# An antibody Fv against a MazEF toxin

The target is the mRNA-degrading endonuclease toxin of a MazEF toxin-antitoxin module from Streptosporangiaceae.

Target sequence: MSPGDVWIVKHPVYGSEQVVLLSGALYNRQARVVFAAPVRTLVDSQGYSVPLSRGGYAAIDSMRMLAREDLIEQAGRLEEMDVTQIKIVLSVIFDLDID

Starting Fv: VH: QVQLQQSGAELVKPGASVKLSCKASGYTFTEHALYWVKQRPGQGLEWIGEIYAGNGKTNFNEKFKSKATLTVDKSSSTAYMQLSSLTSEDSAVYYCTRPKWYQYWGQGTLVTVSA VL: DIQMTQSPASLSVSVGETVTITCRASENIRKFLAWYQQKQGKSPQLLVYAASKLADGVPSRFSGSGSGTQYSLKINSLQSEDFGSYYCQHHFNGQSTFGGGTKLEIK

Backbone model:
């Protein structure tokens, strides 16, 4: 499980939803929880949503923790260009200086 | 695979309006934004604004907020830009394009405003 | 709004030379910067995204660099097909700004 992986998860309101993993592969390997952002088809145009090449938007500032067992099924993986943009947005949200 | 086909050249008079089209194919139209870009002859590129095809939400360069109106027709996978109160400063090639990191460009539409 | 100052406005150079084009942003744009090539009569094409990452199919003689407010596009060993106009672009949070462009001409 690595950043950019897209998963289907159960949602108490919507039945199911797509998320994209944000947390790193090394962290995810041993962590009880992972960090993920919702993937939406109708999205706010504010700058913390990342448009995806596969379609839809990742709402990065709506990220949440998920228990590993809440991940039902992998639905794909984002392209490198999308993952790069997500990382830059994360660096803005967390005020990180990353080369 | 992804294609953006723009409408043909326009010759219009000052004070009139014009409506340009951009027909999308090769992807799920309602899951992407479209951007509009202006280029005057011998000049650089200017971003006009964006529209999210799924919900019709827009963002504009402040310079173009009163000049341009962006709409979509989901059933035909077509985006539109209407330019109002035309002046000679509006004579340009206008491009539609899909997000800057995933750039697919239309061929451009030449608009000429002439008395 | 963020301003992008691109320089030089034009260059006259020979095939085989190395060129550098620069963009300065009015504030820290955290590598939200792309470079485009536009040939006469054609639509722009993406060369570089995220300041330094080459788009698919772009020759390795192109490279982008920079951080903060200062960014550069470098073309090593210029080829005849590289002549045209080049633009930097910043886009974030519903705002997008192009640099003024650089026209690259054959000497």
């Amino acid at each position: 499980m690595s950043p950019g992986d897209v998963w289907i998860v159960k949602h108490p309101v919507y039945g199911s939803e797509q998320v994209v993993l944000l947390s790193g592969a090394l962290y995810n390997r041993q962590a009880r929880v992972v960090f993920a952002a919702p993937v939406r088809t109708l999205v706010d145009s504010q700058g913390y949503s990342v448009p995806l090449s596969r379609g839809g938007y990742a709402a990065i500032d709506s990220m949440r923790m998920l228990a590993r067992e809440d991940l039902i099924e992998q639905a794909g993986r984002l392209e490198e260009m999308d993952v790069t943009q997500i990382k830059i947005v994360l660096s803005v949200i967390f005020d990180l200086d990353i080369d | 695979q992804v294609q953006l086909q723009q409408s043909g050249a326009e010759l219009v008079k000052p004070g009139a309006s014009v409506k340009l089209s951009c027909k999308a194919s090769g992807y799920t139209f309602t899951e992407h934004a479209l951007y509009w870009v202006k280029q005057r002859p011998g000049q650089g590129l200017e971003w006009i604004g964006e529209i999210y095809a799924g919900n019709g939400k827009t963002n504009f360069n402040e310079k173009f907020k009163s000049k341009a109106t962006l709409t979509v027709d989901k059933s035909s996978s077509t985006a539109y830009m209407q330019l109002s109160s035309l002046t000679s400063e509006d004579s340009a090639v206008y491009y539609c394009t899909r997000p800057k990191w995933y750039q697919y460009w239309g061929q451009g539409t030449l608009v000429t405003v002439s008395a | 709004d963020i301003q992008m100052t691109q320089s030089p406005a034009s260059l006259s150079v020979s095939v085989g030379e190395t060129v550098t084009i620069t963009c300065r942003a009015s504030e820290n744009i955290r590598k939200f910067l792309a470079w485009y090539q536009q040939k006469q009569g054609k639509s722009p094409q993406l060369l570089v995204y995220a300041a330094s990452k080459l788009a698919d199919g772009v020759p390795s003689r192109f490279s982008g660099s920079g951080s903060g407010t200062q960014y550069s596009l470098k073309i090593n060993s210029l080829q005849s097909e590289d002549f045209g106009s080049y633009y930097c672009q910043h886009h974030f949070n519903g705002q997008s700004t192009f640099g003024g462009g650089t026209k690259l001409e054959i000497k």

Numbering runs sequentially along each chain. All structures and outcomes here are computed predictions, untested in the laboratory.

Heavy-chain E31 and H32 hydrogen-bond to the target backbone at G56 and G55, while heavy-chain Y52, N55 and N59 meet the target's V43–S45 loop. Light-chain Y49, K53, F32 and R30 lie along the target's M81–V92 helix, with R30 also salt-bridging target D95. Light-chain F92 and N93 touch target Y48 and G47.

## Around the target's T41–Y48 loop

Q: Are heavy-chain T30Q and Y52W with light-chain F92T predicted to make the Fv a weaker binder?

A: Yes, much weaker, by prediction. Heavy-chain T30 grazes target T41, heavy-chain Y52 rests on target V43 and S45, and light-chain F92 on target Y48. The variant has no reliable pose, and no single edit can be blamed.

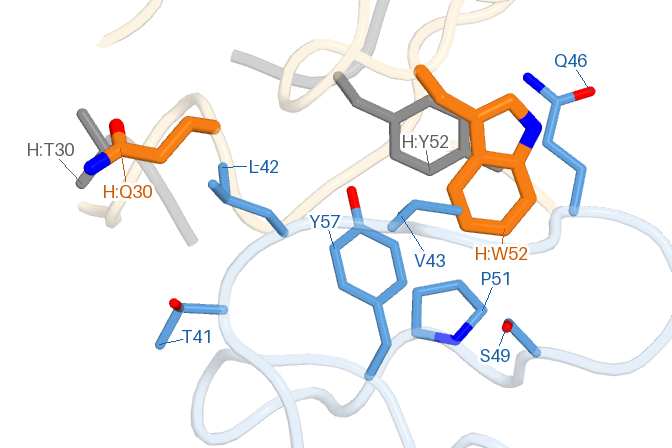
Heavy-chain Y52W and T30Q near target T41, V43 and Y57, with old side chains gray, new ones orange and target residues blue. Here and below, any dashes link polar atoms that lie close in one sampled model; the discussion ignores those that don't recur across predictions.

Q: Would the light-chain N93F variant be predicted to bind more weakly than the best design so far, or more strongly?

A: More weakly, the model suggests. The asparagine hydrogen-bonds to the backbone of target G47, which a phenylalanine side chain cannot do. That loss may matter here, but the variant's placement is too uncertain to tell.

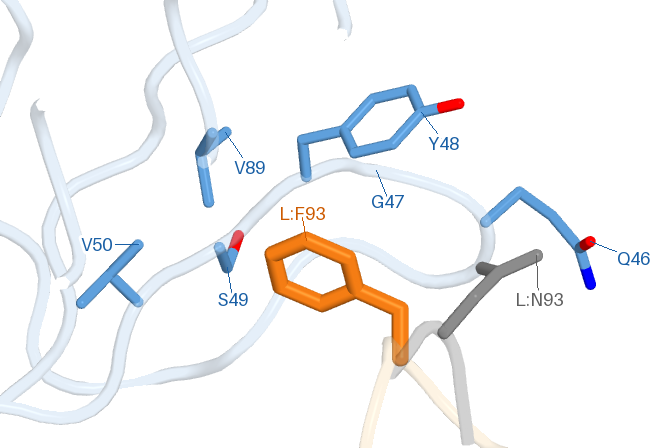
Light-chain N93F near target G47, Y48 and S49.

## Along the target's helix

Q: How does heavy-chain K100P compare with the best design so far?

A: It probably outperforms it by a wide margin, and is carried forward. The lysine has no stable contact, whereas proline sits against target S53 and M81, and heavy-chain W101 now reaches target I88. Proline's rigid ring may hold CDR-H3 in a shape that fits the helix.

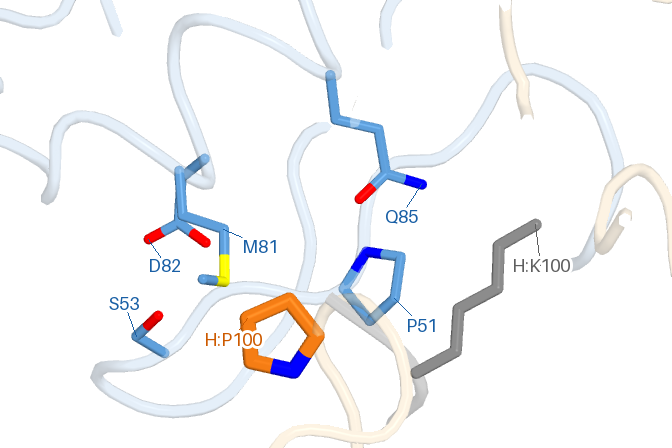
Heavy-chain K100P near target S53 and M81, with the old binder laid onto the new pose.

Q: Might the light-chain K31W variant be expected to bind more poorly?

A: No, predicted binding is similar, and the lysine stays. It only brushes target I88 and D99. Tryptophan packs against I88, but heavy-chain W101 loses that same contact, so the two changes may cancel.

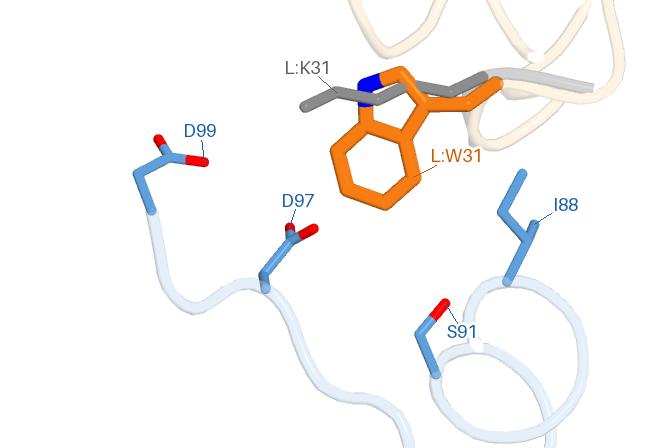
Light-chain K31W near target I88 and D99.

Q: Is the heavy-chain P100L variant predicted to bind less or more avidly than the best design so far?

A: Less avidly, in the model. Leucine touches target P51 instead of S53 and M81, and heavy-chain W101 comes off target I88. A nonpolar side chain alone does not seem to replace proline's shape.

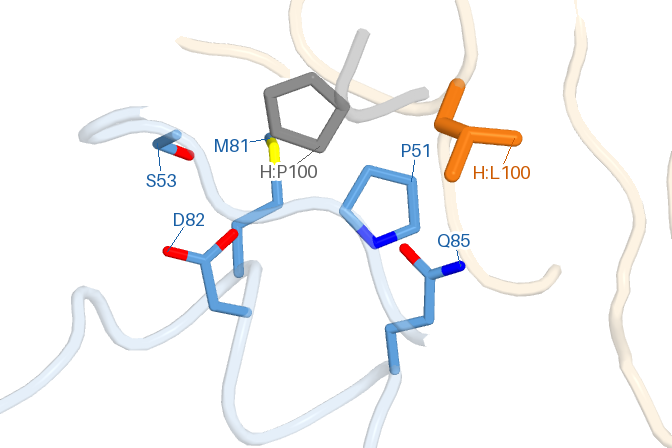
Heavy-chain P100L near target P51, S53 and M81.

## The target's G55–Y57 strand and neighbouring surfaces

Q: Would heavy-chain E50M and Y52W with light-chain F92S change the computed binding?

A: Yes, it is predicted to be far weaker. The pose shifts, and heavy-chain residue 52 moves from target V43 to T41, G55 and G56. The methionine loses the glutamate's faint contact with target Q46, and the serine gives up target Y48, just skimming Y57. Heavy-chain E31 and H32 lose contacts at target G55 and G56. New ones, including a salt bridge from heavy-chain R98 to target E79, apparently do not compensate.

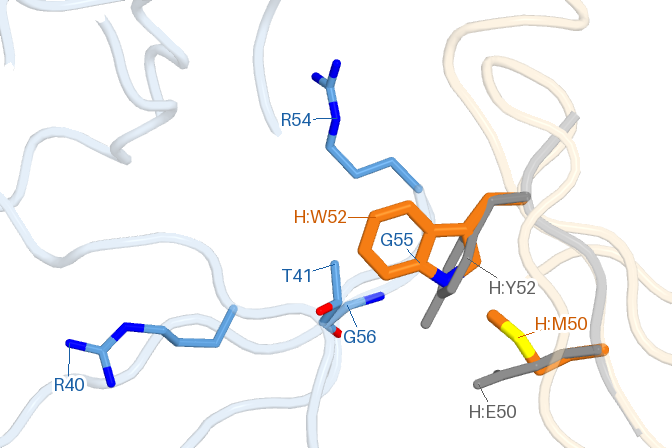
Heavy-chain Y52W and E50M near target T41, G55 and G56, with the old binder laid onto the new pose.

## The helix face and flanking loops

Q: Is light-chain F32W predicted to make the Fv a weaker binder?

A: No, a stronger one by prediction, and the edit is kept. Phenylalanine covers target Q85, I88 and V89; tryptophan covers I88, V89 and V92. Light-chain R30 also gains packing against target D95. The larger ring plausibly buries more of this hydrophobic face.

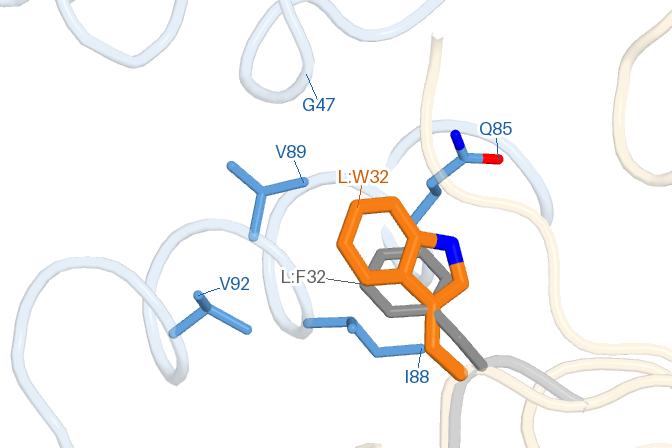
Light-chain F32W near target I88, V89 and V92.

Q: Would the variant with heavy-chain Y52R and N55D and light-chain W32L be expected to bind more weakly than the best design so far, or more strongly?

A: More weakly, by prediction. Arginine keeps tyrosine's contact with target Y57 but trades D44 and S45 for V43, taking over the asparagine's backbone hydrogen bond. Aspartate rests on target L42. Leucine retains only target I88, leaving V89 and V92, though light-chain F92 picks up V92. Reduced helix coverage is a plausible but unisolated cause.

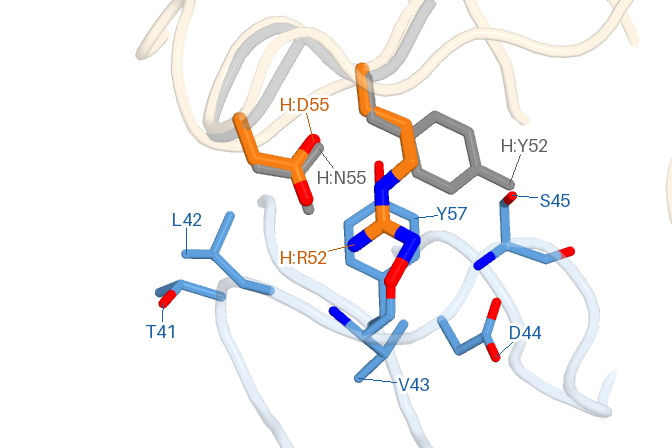
Heavy-chain Y52R and N55D near target L42, V43 and Y57.

Q: How do heavy-chain E50S and P100Y with light-chain R30N compare with the best design so far?

A: They probably underperform it greatly. The glutamate has no lasting contact to lose, but the proline meets target S53 and M81, and the arginine grips target V92, D95 and L96. With no dependable pose for the variant, either loss could be responsible.

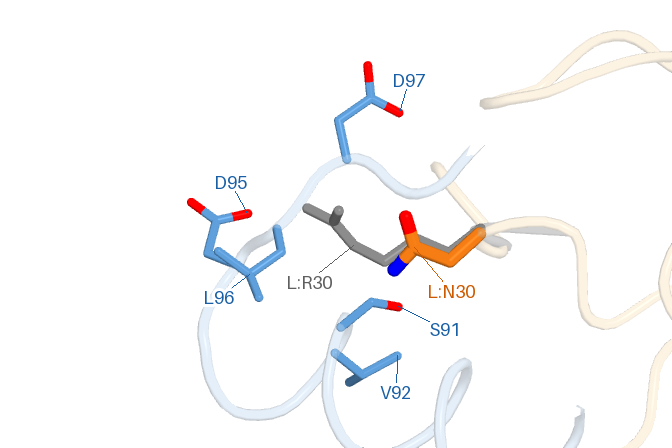
Light-chain R30N near target V92, D95 and L96.

Q: Might the variant with heavy-chain Y52W alone be expected to bind more poorly?

A: No, modelled binding is similar, so tyrosine remains. Both rings lie on target Y57, with tryptophan exchanging D44 and S45 for V43 and P51. Heavy-chain W101 adds a hydrogen bond to the backbone of target M81. This tolerance casts suspicion on Y52W's companion edits in earlier trials, both of which removed light-chain F92, although the backgrounds differ.

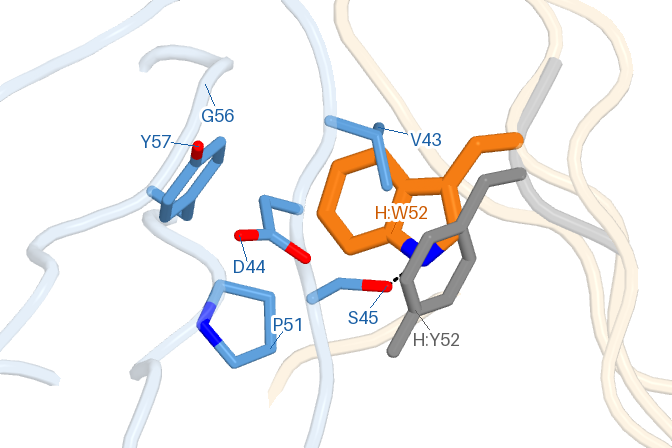
Heavy-chain Y52W near target V43, P51 and Y57.

## The light-chain edge and the target's tail

Q: Is the variant with light-chain R30Y, K53E and N93F predicted to bind less or more avidly than the best design so far?

A: More avidly, in the model, and all three edits are carried forward. Tyrosine gives up arginine's salt bridge to target D95 and backbone bond to L96, but lies across S91, V92, D95 and L96 and hydrogen-bonds to D95. Glutamate, like the lysine before it, scarcely reaches target T84. Phenylalanine replaces asparagine's G47 contact and S49 backbone bond with packing on target Y48, S49 and V89. N93F fared worse alone on the starting design, so its effect may depend on context, or its partners may outweigh it.

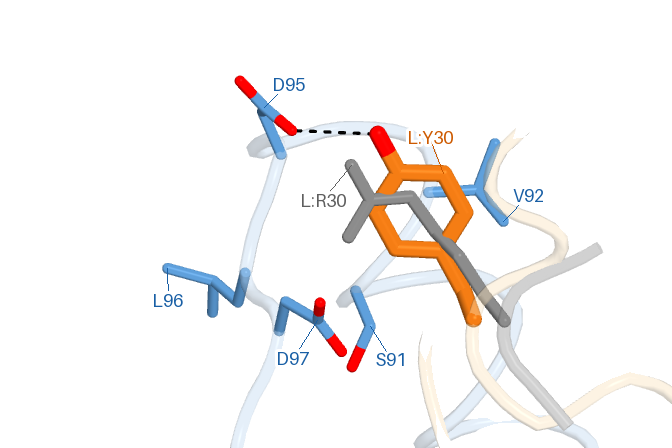
Light-chain R30Y near target S91, V92, D95 and L96.

Q: Would heavy-chain E31D and N55W with light-chain Y30W change the predicted binding?

A: Yes, it is expected to weaken. Aspartate preserves the contacts with target G55 and G56. The heavy-chain tryptophan rests on target V43 and D44 but loses the V43 backbone bond. The light-chain tryptophan extends to target D97 but loses the bond to D95. Extra packing may not repay these hydrogen bonds.

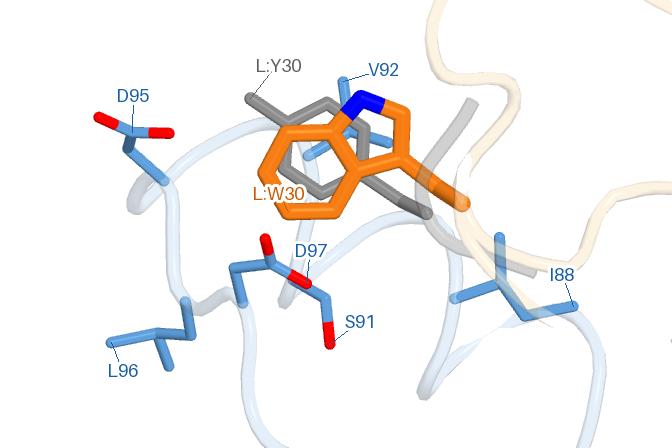
Light-chain Y30W near target V92, D95 and D97.

## CDR-H2 and CDR-H3

Q: Are heavy-chain K57Q, R98S and Q103Y expected to make the Fv a weaker binder?

A: Yes, weaker, by prediction. Glutamine turns lysine's glancing contact with target S45 into hydrogen bonds, serine loses arginine's slight touch on target S53, and tyrosine stays on target M81. Further contacts appear with target T41, Y57 and M81, so the contacts do not explain the decline.

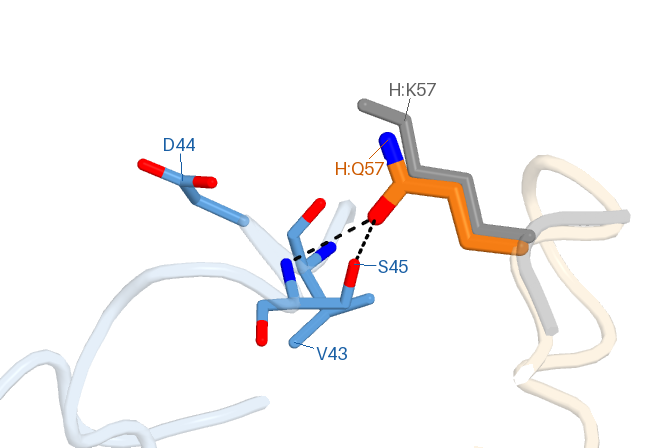
Heavy-chain K57Q near target V43 and S45.

Q: Would the heavy-chain P100H variant be predicted to bind more weakly than the best design so far, or more strongly?

A: More weakly, as modelled. Histidine leaves target S53 but hydrogen-bonds to the backbones of P51 and M81, and to D82 and Q85. These added bonds do not account for the result; as with leucine, losing proline's constraint on the loop may be the cost.

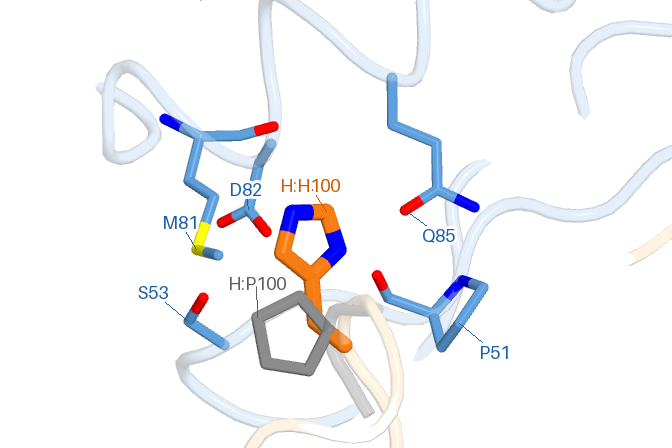
Heavy-chain P100H near target P51, M81, D82 and Q85.

Q: How do heavy-chain Y52I and P100D with light-chain K31Y compare with the best design so far?

A: They probably fall far short. The edits remove an aromatic ring from target V43 and Y57, the proline from target S53 and M81, and a lysine that hardly touches the target. No trustworthy pose emerges, so their effects cannot be separated.

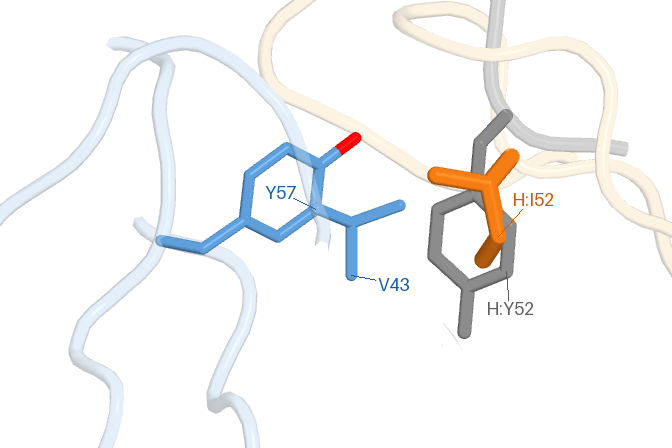
Heavy-chain Y52I near target V43 and Y57, with the variant laid onto the earlier design's pose.

## What the target wants

The best design overall carries heavy-chain K100P and light-chain R30Y, F32W, K53E and N93F. It is predicted to bind far better than the start, with a confidently modelled interface.

Final Fv: VH: QVQLQQSGAELVKPGASVKLSCKASGYTFTEHALYWVKQRPGQGLEWIGEIYAGNGKTNFNEKFKSKATLTVDKSSSTAYMQLSSLTSEDSAVYYCTRPPWYQYWGQGTLVTVSA VL: DIQMTQSPASLSVSVGETVTITCRASENIYKWLAWYQQKQGKSPQLLVYAASELADGVPSRFSGSGSGTQYSLKINSLQSEDFGSYYCQHHFFGQSTFGGGTKLEIK

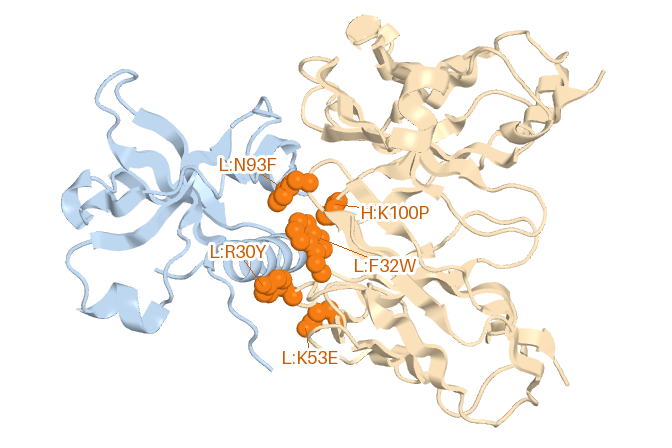
The whole final complex, with the target pale blue, the binder pale orange and side chains that differ from the start as orange spheres.

The predictions favor proline at heavy-chain 100, against target S53 and M81, and tryptophan at light-chain 32, over target I88, V89 and V92. Single edits support both. Heavy-chain W101 and light-chain Y49 add aromatic cover along the same helix.

With less certainty, they favor light-chain Y30, which both packs and hydrogen-bonds at target D95, and light-chain F92 and F93 around target Y48, though F93 has support only in combination. Heavy-chain 52 accepts tyrosine or tryptophan beside target V43 and Y57. The backbone bonds from heavy-chain E31, H32 and N55 to target G56, G55 and V43 appear worth preserving.

The predictions argue against replacing the proline and, from combined edits only, against shrinking light-chain 32 or 92. Added bulk or extra hydrogen bonds do not by themselves bring better predicted binding.